Mutations in a nanobody designed against a ribonuclease P protein

The target is the protein component of ribonuclease P from Candidatus Purcelliella pentastirinorum. The site comprises a strand with its flanking loops, together with a neighbouring strand and nearby helical surface. The binder is a 126-residue nanobody (VHH), numbered sequentially rather than by an antibody scheme. Every structure and binding outcome described here is computed, not measured.

Target sequence: MNFCYSKKYRLLHNFEFKNILFKKNRVITLFFNVFFIYNNLIFPRLGIIISKKVIRLSSDRNRIKRLLRESFRMNKKNIRFIDFVIFPKRILCNLNNNEIFKLLDDLWCRYAINN

Starting nanobody sequence: QVQLVESGGGLVQAGGSLRLSCAASGRTVSDYEMGWFRQAPGKEREIVGAITWSVRFTYYADSVRGRVTISRDYAQNTVYLQMNSLKPEDTAVYYCAAYGYVDEDDGDPEGPDVYWGQGTQVTVSS

This is the structural model for those sequences.
């Protein structure tokens, strides 16, 4: 069975990103900046923005995107109905995969349905 | 709005230990991801370590890993940096940082991304 990250959980359109950033809801961290809005859906959604100026190597950008999407997919049933836009920072590249998953579990816990 | 005041700096011999304190006011430390930074003369400010919101993850820079520990005291609304096995290279002004957040009616939408304390000097003599 293929557990791919489906389109319905993705932010696809520029106006969606702009609306979220305009609301100014945010959590700033050492590793990434998170912008968000409470949505009117029955599931959360995720957008990821990484520029070459922030993370130069495409392999690093792809690894971080993959880990973010995997963590989100594994946790989405326990996350409140929120649209997220996440901006990873360069320092995140210094962490191994297990460390990144622990860091992301901490983030999702902040927005858990039950607390 | 959160105001941070560092203390506990001073002169210490190499090999010694020091505990820095970061007292918060205006807001509780539990609302923020917290970090410690330092800046040596003529150098850029650099990360020492950070502790996440839920305290499940703590990051330390390679230059201090194994020698420092960040902790929180919620009753005193304070974050600590315990530094052991101090070296002359650890000489710097140390700054506490609180990372900004906004959630609907909570937080300051026009506030900075990072709230800084004034710093406390640590000098390690050989």
């Amino acid at each position: 069975m293929n557990f791919c990250y489906s389109k319905k959980y993705r932010l696809l359109h520029n106006f969606e990103f702009k609306n979220i950033l305009f609301k100014k809801n945010r959590v700033i961290t050492l590793f990434f900046n998170v912008f968000f809005i409470y949505n009117n859906l029955i599931f959360p959604r995720l957008g990821i923005i990484i520029s070459k100026k922030v993370i130069r190597l495409s392999s690093d950008r792809n690894r971080i995107k993959r880990l973010l999407r995997e963590s989100f997919r594994m946790n989405k049933k326990n996350i409140r109905f929120i649209d997220f836009v996440i901006f990873p920072k360069r320092i995140l590249c210094n962490l191994n995969n297990n460390e990144i998953f622990k860091l992301l579990d901490d983030l999702w816990c902040r927005y858990a349905i039950n607390n | 709005q959160v105001q941070l005041v560092e203390s506990g700096g001073g002169l210490v011999q190499a090999g010694g230990s020091l505990r820095l304190s970061c007292a918060a006011s205006g807001r509780t430390v539990s609302d923020y991801e917290m970090g410690w930074f330092r800046q040596a003369p003529g150098k850029e400010r650099e990360i020492v370590g950070a502790i996440t919101w839920s305290v499940r993850f703590t990051y330390y820079a390679d230059s201090v890993r194994g020698r420092v520990t960040i902790s929180r005291d919620y009753a005193q609304n304070t974050v600590y940096l315990q530094m052991n096995s101090l070296k002359p290279e650890d000489t710097a002004v140390y700054y506490c940082a609180a990372y900004g957040y906004v959630d609907e009616d909570d937080g300051d939408p026009e506030g900075p991304d990072v709230y800084w304390g004034q710093g406390t000097q640590v000098t390690v003599s050989s």

In the starting model, the binder's CDR3 runs along target residues Lys24 to Leu30, while CDR2 faces target Phe31 and the helix bearing Glu99, Leu103 and Asp106. Each design mutates the current lead, initially this nanobody.

Design 1. W53D and R56Y, both in CDR2, may render the binder far less potent than the current lead. Binder Trp53 rests against target Cys109 and Arg110, while binder Arg56 grazes target Asp105 and Asp106. The variant cannot be placed reliably. Removing an aromatic surface and making the loop more negative near these aspartates could both contribute.

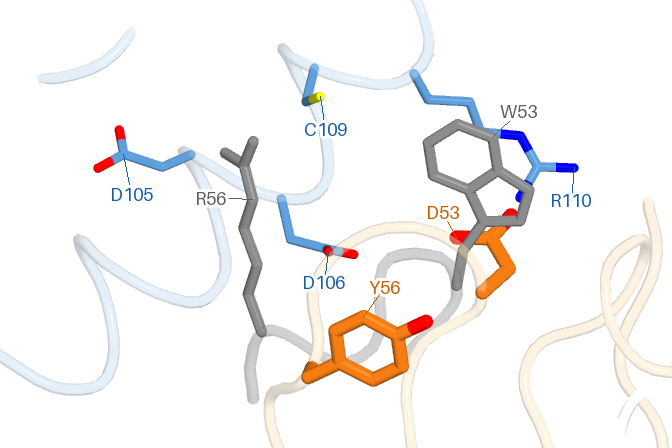
W53D and R56Y overlaid on the lead's pose near target Asp106, Cys109 and Arg110, with old side chains gray, new ones orange and target residues blue. Throughout, dashed lines are the polar contacts of just the one model drawn; the text follows the consensus of the predictions, so the two can differ.

Design 2. The mutations are D108Y and P109K, in CDR3. Predicted outcome: a large loss of affinity. In the lead, binder Asp108 lies close to target Arg26, and binder Pro109 contacts target Lys24 and hydrogen-bonds through its backbone to Arg26. No dependable complex emerges, possibly because the loop becomes more positive beside a basic patch.

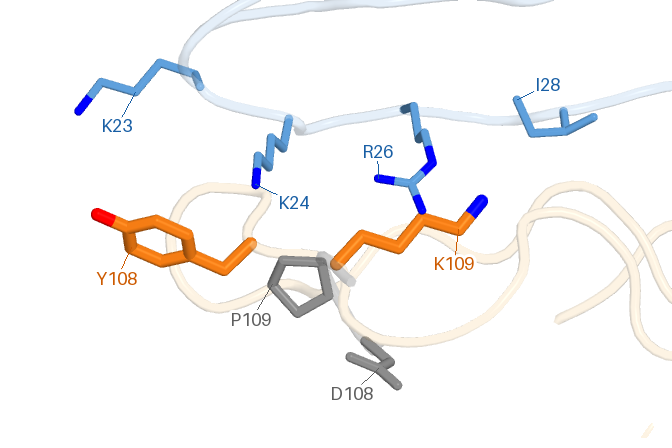
D108Y and P109K overlaid on the lead's pose near target Lys24 and Arg26.

Design 3. Y101W with D103G, in CDR3, is predicted to weaken binding greatly. Binder Tyr101 lies against target Val27, which tryptophan only brushes. Glycine gives up the contacts of binder Asp103 with target Phe36 and Tyr38, including a hydrogen bond to Tyr38. Binder Val102 and Glu104 also lose contacts, suggesting that this stretch of the loop loosens.

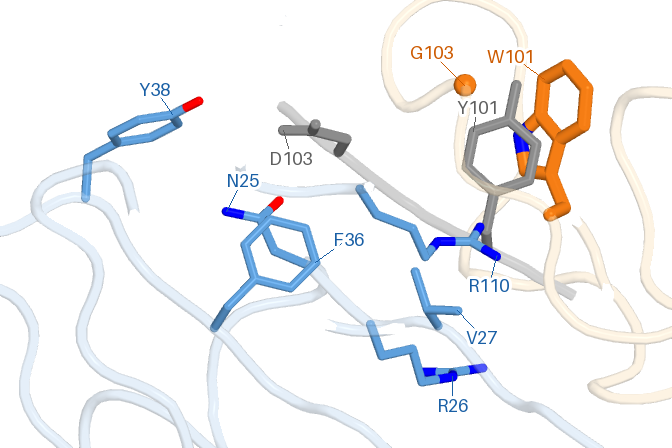
Y101W and D103G with target Val27, Phe36 and Tyr38.

Design 4. The D31Y, T52F, D113L variant is expected to bind much less tightly than the current lead. Binder Asp31 in CDR1 sits near target Arg110, binder Thr52 in CDR2 hydrogen-bonds to target Asp106, and binder Asp113 in CDR3 touches target Ile28. The variant's placement is uncertain. Phenylalanine cannot replace the threonine hydroxyl, which offers one explanation.

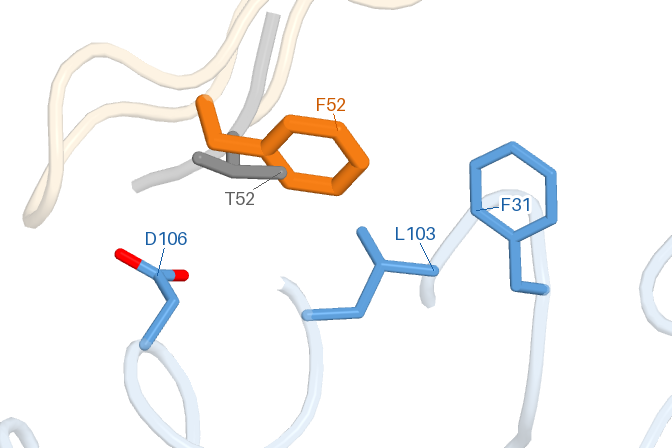
T52F with target Phe31, Leu103 and Asp106.

Design 5. The binder receives S54E, R56K and P109A, and the predicted result is a steep decline in binding. Binder Ser54 in CDR2 hydrogen-bonds to target Asp106 through both side chain and backbone. The model finds no trustworthy arrangement for the variant. Glutamate would put like charges together here, although the other mutations may share responsibility.

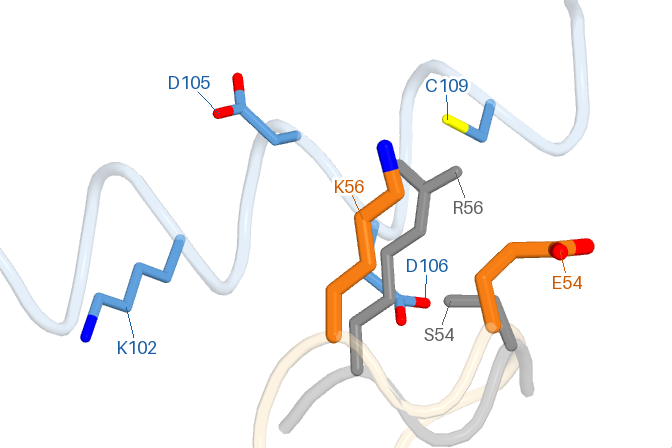
S54E and R56K with target Lys102, Asp105 and Asp106.

Design 6. R56Y, G100M and D103L may leave the binder far less potent than the current lead. Binder Gly100 in CDR3 pairs backbone to backbone with target Ile28. Methionine might crowd that pairing, and leucine cannot reproduce the hydrogen bond from binder Asp103 to target Tyr38. Without a reliable model of the variant, both remain conjectures.

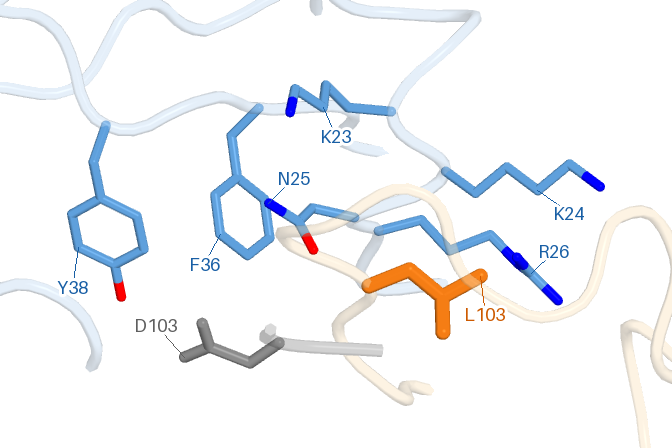
D103L overlaid on the lead's pose near target Phe36 and Tyr38.

Design 7. The mutations are E33M, V102Y and G111E. Predicted outcome: a gain of affinity. In CDR1, binder Glu33 contacts only target Thr29, whereas methionine also reaches Leu30 and Phe31, a nonpolar surface that plausibly suits it better. In CDR3, binder Tyr102 keeps valine's contact with target Lys24 and its backbone pairing with Arg26, but packs less widely. Binder Glu111 retains glycine's backbone hydrogen bond to target Arg26 and adds a complementary charge nearby. Binder Trp53 trades target Cys109 for Val27 and Thr29, and binder Ser54 loses its backbone bond to target Asp106. No mutation can be credited alone, and all three carry forward in the new lead.

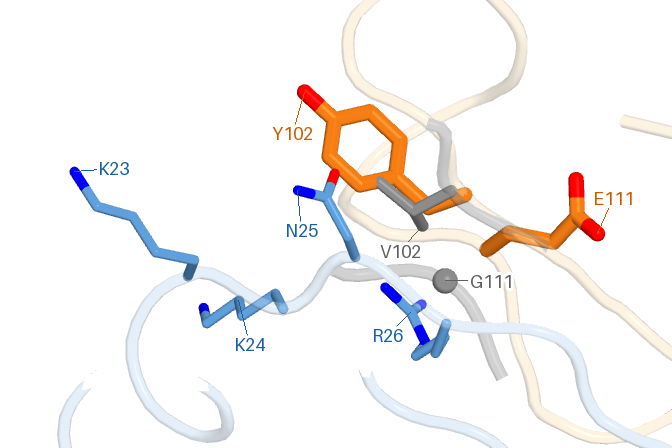
V102Y and G111E with target Lys24, Asn25 and Arg26.

Design 8. Y59K with the reversion Y102V is predicted to weaken binding sharply. Binder Tyr59 in CDR2 covers target Leu30, Phe31, Ile91 and Leu95. Lysine keeps only Leu95 among these and forms a salt bridge with target Glu99. Binder Val102 preserves the backbone pairing with target Arg26. The new charge pair apparently does not repay the lost hydrophobic packing, though the reversion may also count.

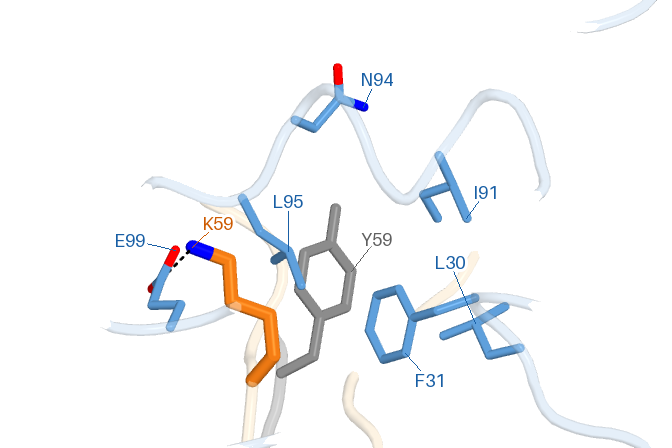
Y59K with target Leu30, Phe31, Ile91, Leu95 and Glu99.

Design 9. The S54K, F57I variant is expected to bind far less tightly than the current lead. Binder Phe57 in CDR2 spans target Phe31, Leu95, Glu99, Lys102 and Leu103, of which isoleucine reaches only Glu99 and Leu103. Binder Lys54 replaces serine's side-chain hydrogen bond to target Asp106 with a backbone bond and packing, without forming a salt bridge. Either loss could matter.

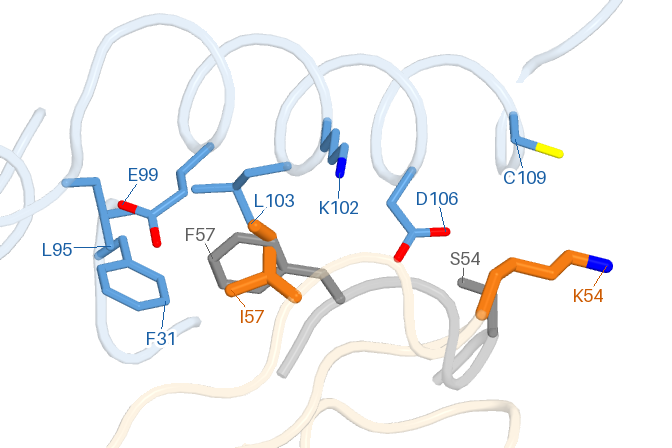
F57I and S54K with target Phe31, Glu99, Leu103 and Asp106.

Design 10. The binder receives T52H, Y99F and Y101W, and predicted binding falls steeply. In the lead, binder Thr52 bonds to target Asp106, while binder Tyr99 and Tyr101 in CDR3 cover target Val27 to Leu30. The variant has no well-defined position. Extra bulk at binder positions 52 and 101 is a possible cause, as in designs 4 and 3.

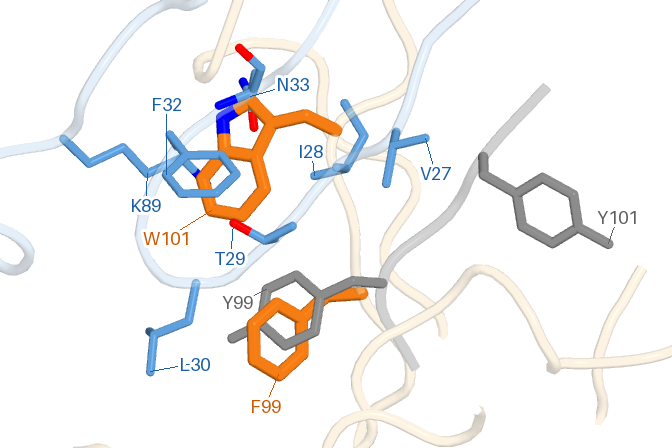
Y99F and Y101W overlaid on the lead's pose near target Val27, Ile28 and Leu30.

Design 11. R56E, E111Q and D113M may leave the binder about as potent as the current lead, which is retained. Binder Glu56 loses arginine's light contacts around target Asp106. Binder Gln111 keeps the backbone bond to target Arg26, and binder Met113 still touches target Ile28. The original charges therefore appear dispensable, at least in this combination.

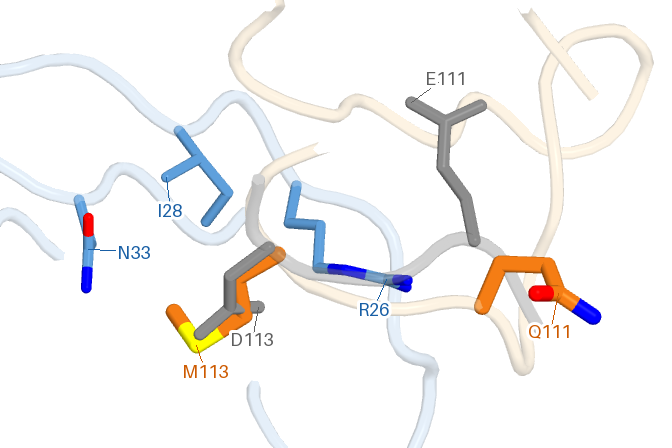
E111Q and D113M with target Arg26 and Ile28.

Design 12. The mutations are S54L, Y99I and D103Y. Predicted outcome: a large loss of affinity. The variant cannot be positioned with confidence. Leucine removes the binder hydroxyl that bonds to target Asp106, isoleucine removes the ring over target Ile28 to Leu30, and tyrosine adds bulk beside target Phe36. Their effects cannot be separated.

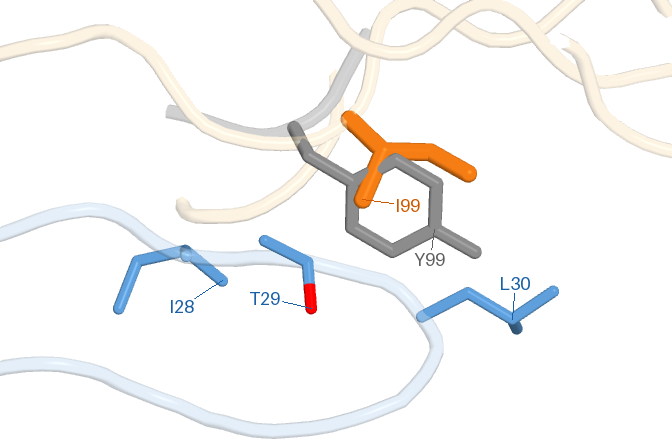
Y99I with target Ile28, Thr29 and Leu30.

Design 13. S54R, Y59H and G100T together are predicted to weaken binding. Binder Arg54 only skims target Asp106, losing serine's hydrogen bond despite its favorable charge. Binder His59, smaller and more polar than tyrosine, keeps target Phe31 but releases Leu30, Ile91 and Leu95. Binder Thr100 maintains the backbone pairing with target Ile28, so the CDR2 mutations are the likelier cause.

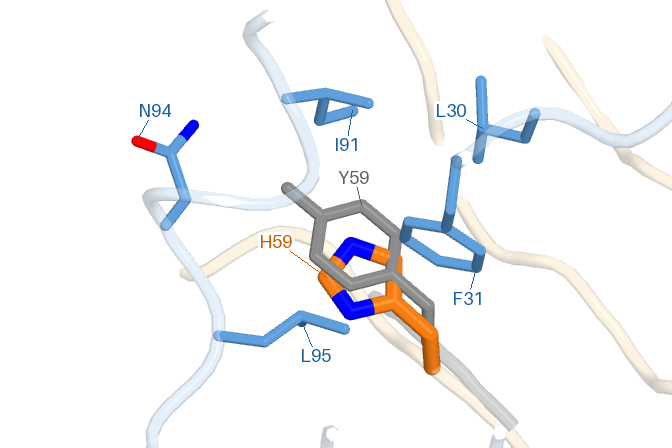
Y59H with target Leu30, Phe31, Ile91 and Leu95.

Design 14. The Y99F, P109G variant is expected to bind about as tightly as the current lead, which stays in place. Binder Phe99 covers target Ile28, Thr29 and Leu30 just as tyrosine does, suggesting that the hydroxyl is unnecessary and that the loss in design 10 arises elsewhere. Binder Gly109 drops proline's backbone bond to target Arg26 with little apparent cost.

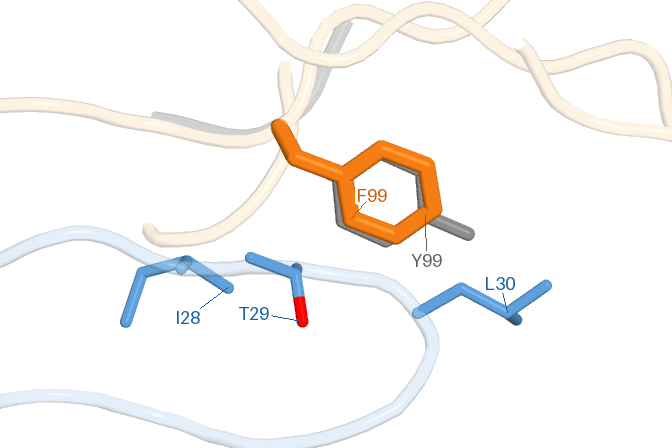
Y99F with target Ile28, Thr29 and Leu30.

Design 15. The binder receives Y102D and D113V, and the predicted result is a severe decline in binding. Binder Tyr102 lies against target Lys24 and pairs with the Arg26 backbone, while binder Asp113 touches target Ile28. No credible complex is obtained. Aspartate would seem to complement these basic residues, but it offers little packing surface and may favor strand pairing less than valine or tyrosine.

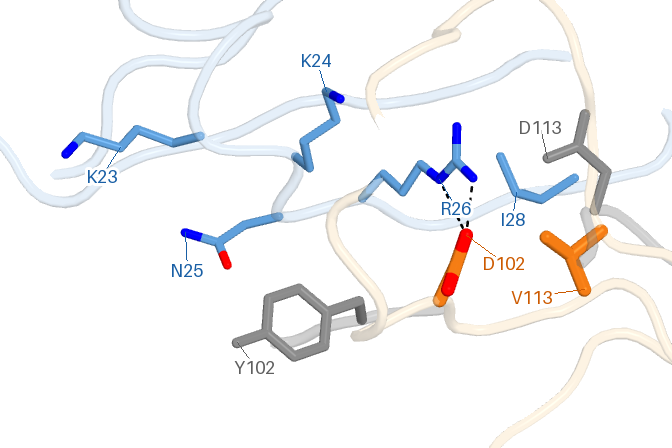
Y102D and D113V with target Lys24, Arg26 and Ile28.

Design 16. G100S, Y102W and D113W may render the binder much less potent than the current lead. All three enlarge CDR3 side chains beside target Lys24 to Ile28, and the variant's orientation is unresolved. Crowding is conceivable, but no contacts are available to explain the loss.

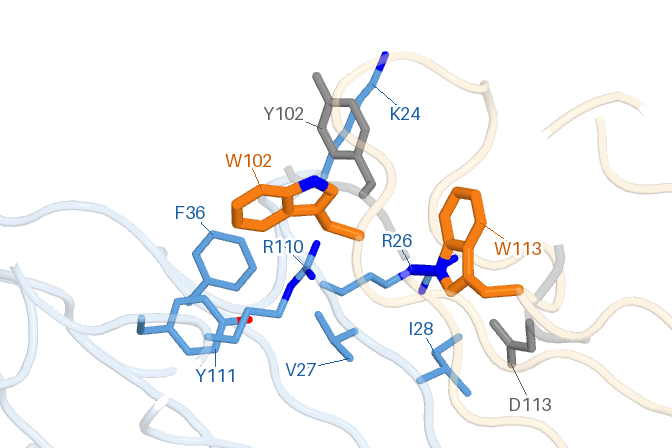
Y102W and D113W with target Lys24, Arg26 and Ile28.

Design 17. The mutations are D31N and F57Y. Predicted outcome: a gain of affinity. Binder Asn31 keeps the backbone hydrogen bond that aspartate makes to target Arg110 in the lead. Binder Tyr57 loses phenylalanine's contact with target Lys102, preserves those with Phe31, Leu95 and Leu103, and adds a hydrogen bond to Glu99. A hydroxyl at the polar edge of this hydrophobic patch plausibly helps, although its effect is not isolated. Both mutations carry forward.

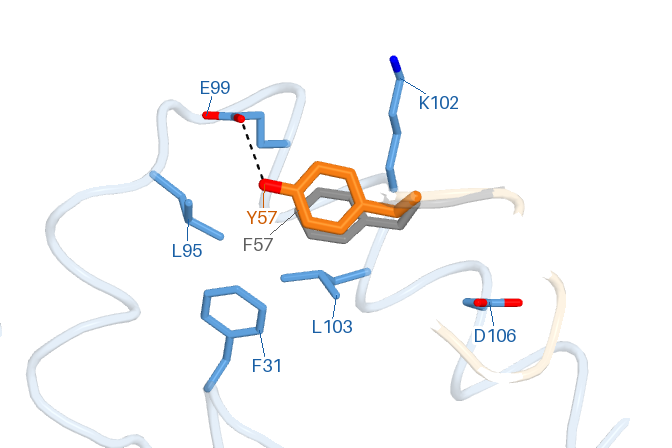
F57Y with target Phe31, Leu95, Glu99 and Leu103.

Design 17 is the best overall, carrying D31N, E33M, F57Y, V102Y and G111E. Its interface is modelled with confidence, and its predicted binding is far better than that of the starting nanobody.

Final nanobody sequence: QVQLVESGGGLVQAGGSLRLSCAASGRTVSNYMMGWFRQAPGKEREIVGAITWSVRYTYYADSVRGRVTISRDYAQNTVYLQMNSLKPEDTAVYYCAAYGYYDEDDGDPEEPDVYWGQGTQVTVSS

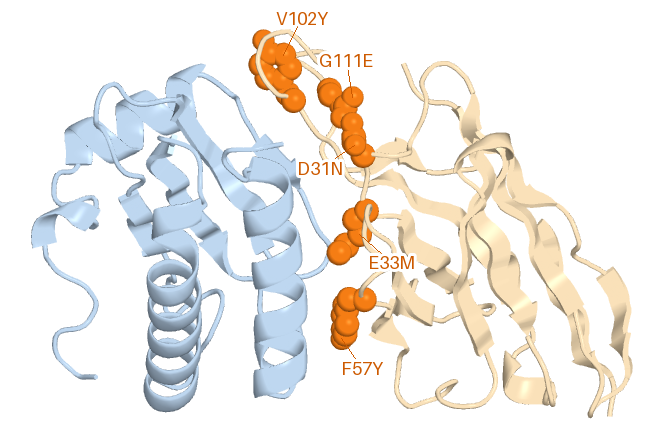
The final complex, with the target pale blue, the binder pale orange and side chains that differ from the start as orange spheres.

Although no mutation is tested alone, the predictions favor a binder with three features. The first is broad nonpolar coverage: binder Met33 and Tyr59 on target Leu30 and Phe31, an aromatic ring at binder position 99 over target Ile28 to Leu30, and binder Tyr57 bridging target Phe31 and Glu99. The second is small hydroxyl side chains, binder Thr52 and Ser54, directed at target Asp106, with binder Trp53 alongside. The third is backbone pairing of binder Gly100 and Tyr102 with target Ile28 and Arg26, supported by binder Tyr101 on target Val27, binder Asp103 at target Tyr38 and binder Glu110 at target Lys24.

Binder positions 56, 109, 111 and 113 appear to accept some substitutions. The predictions disfavor larger side chains at binder positions 52 and 54, tryptophan at 101 or 102, replacement of Asp103, and giving up aromatic packing at 53, 57, 59 or 99, even where a salt bridge forms in exchange.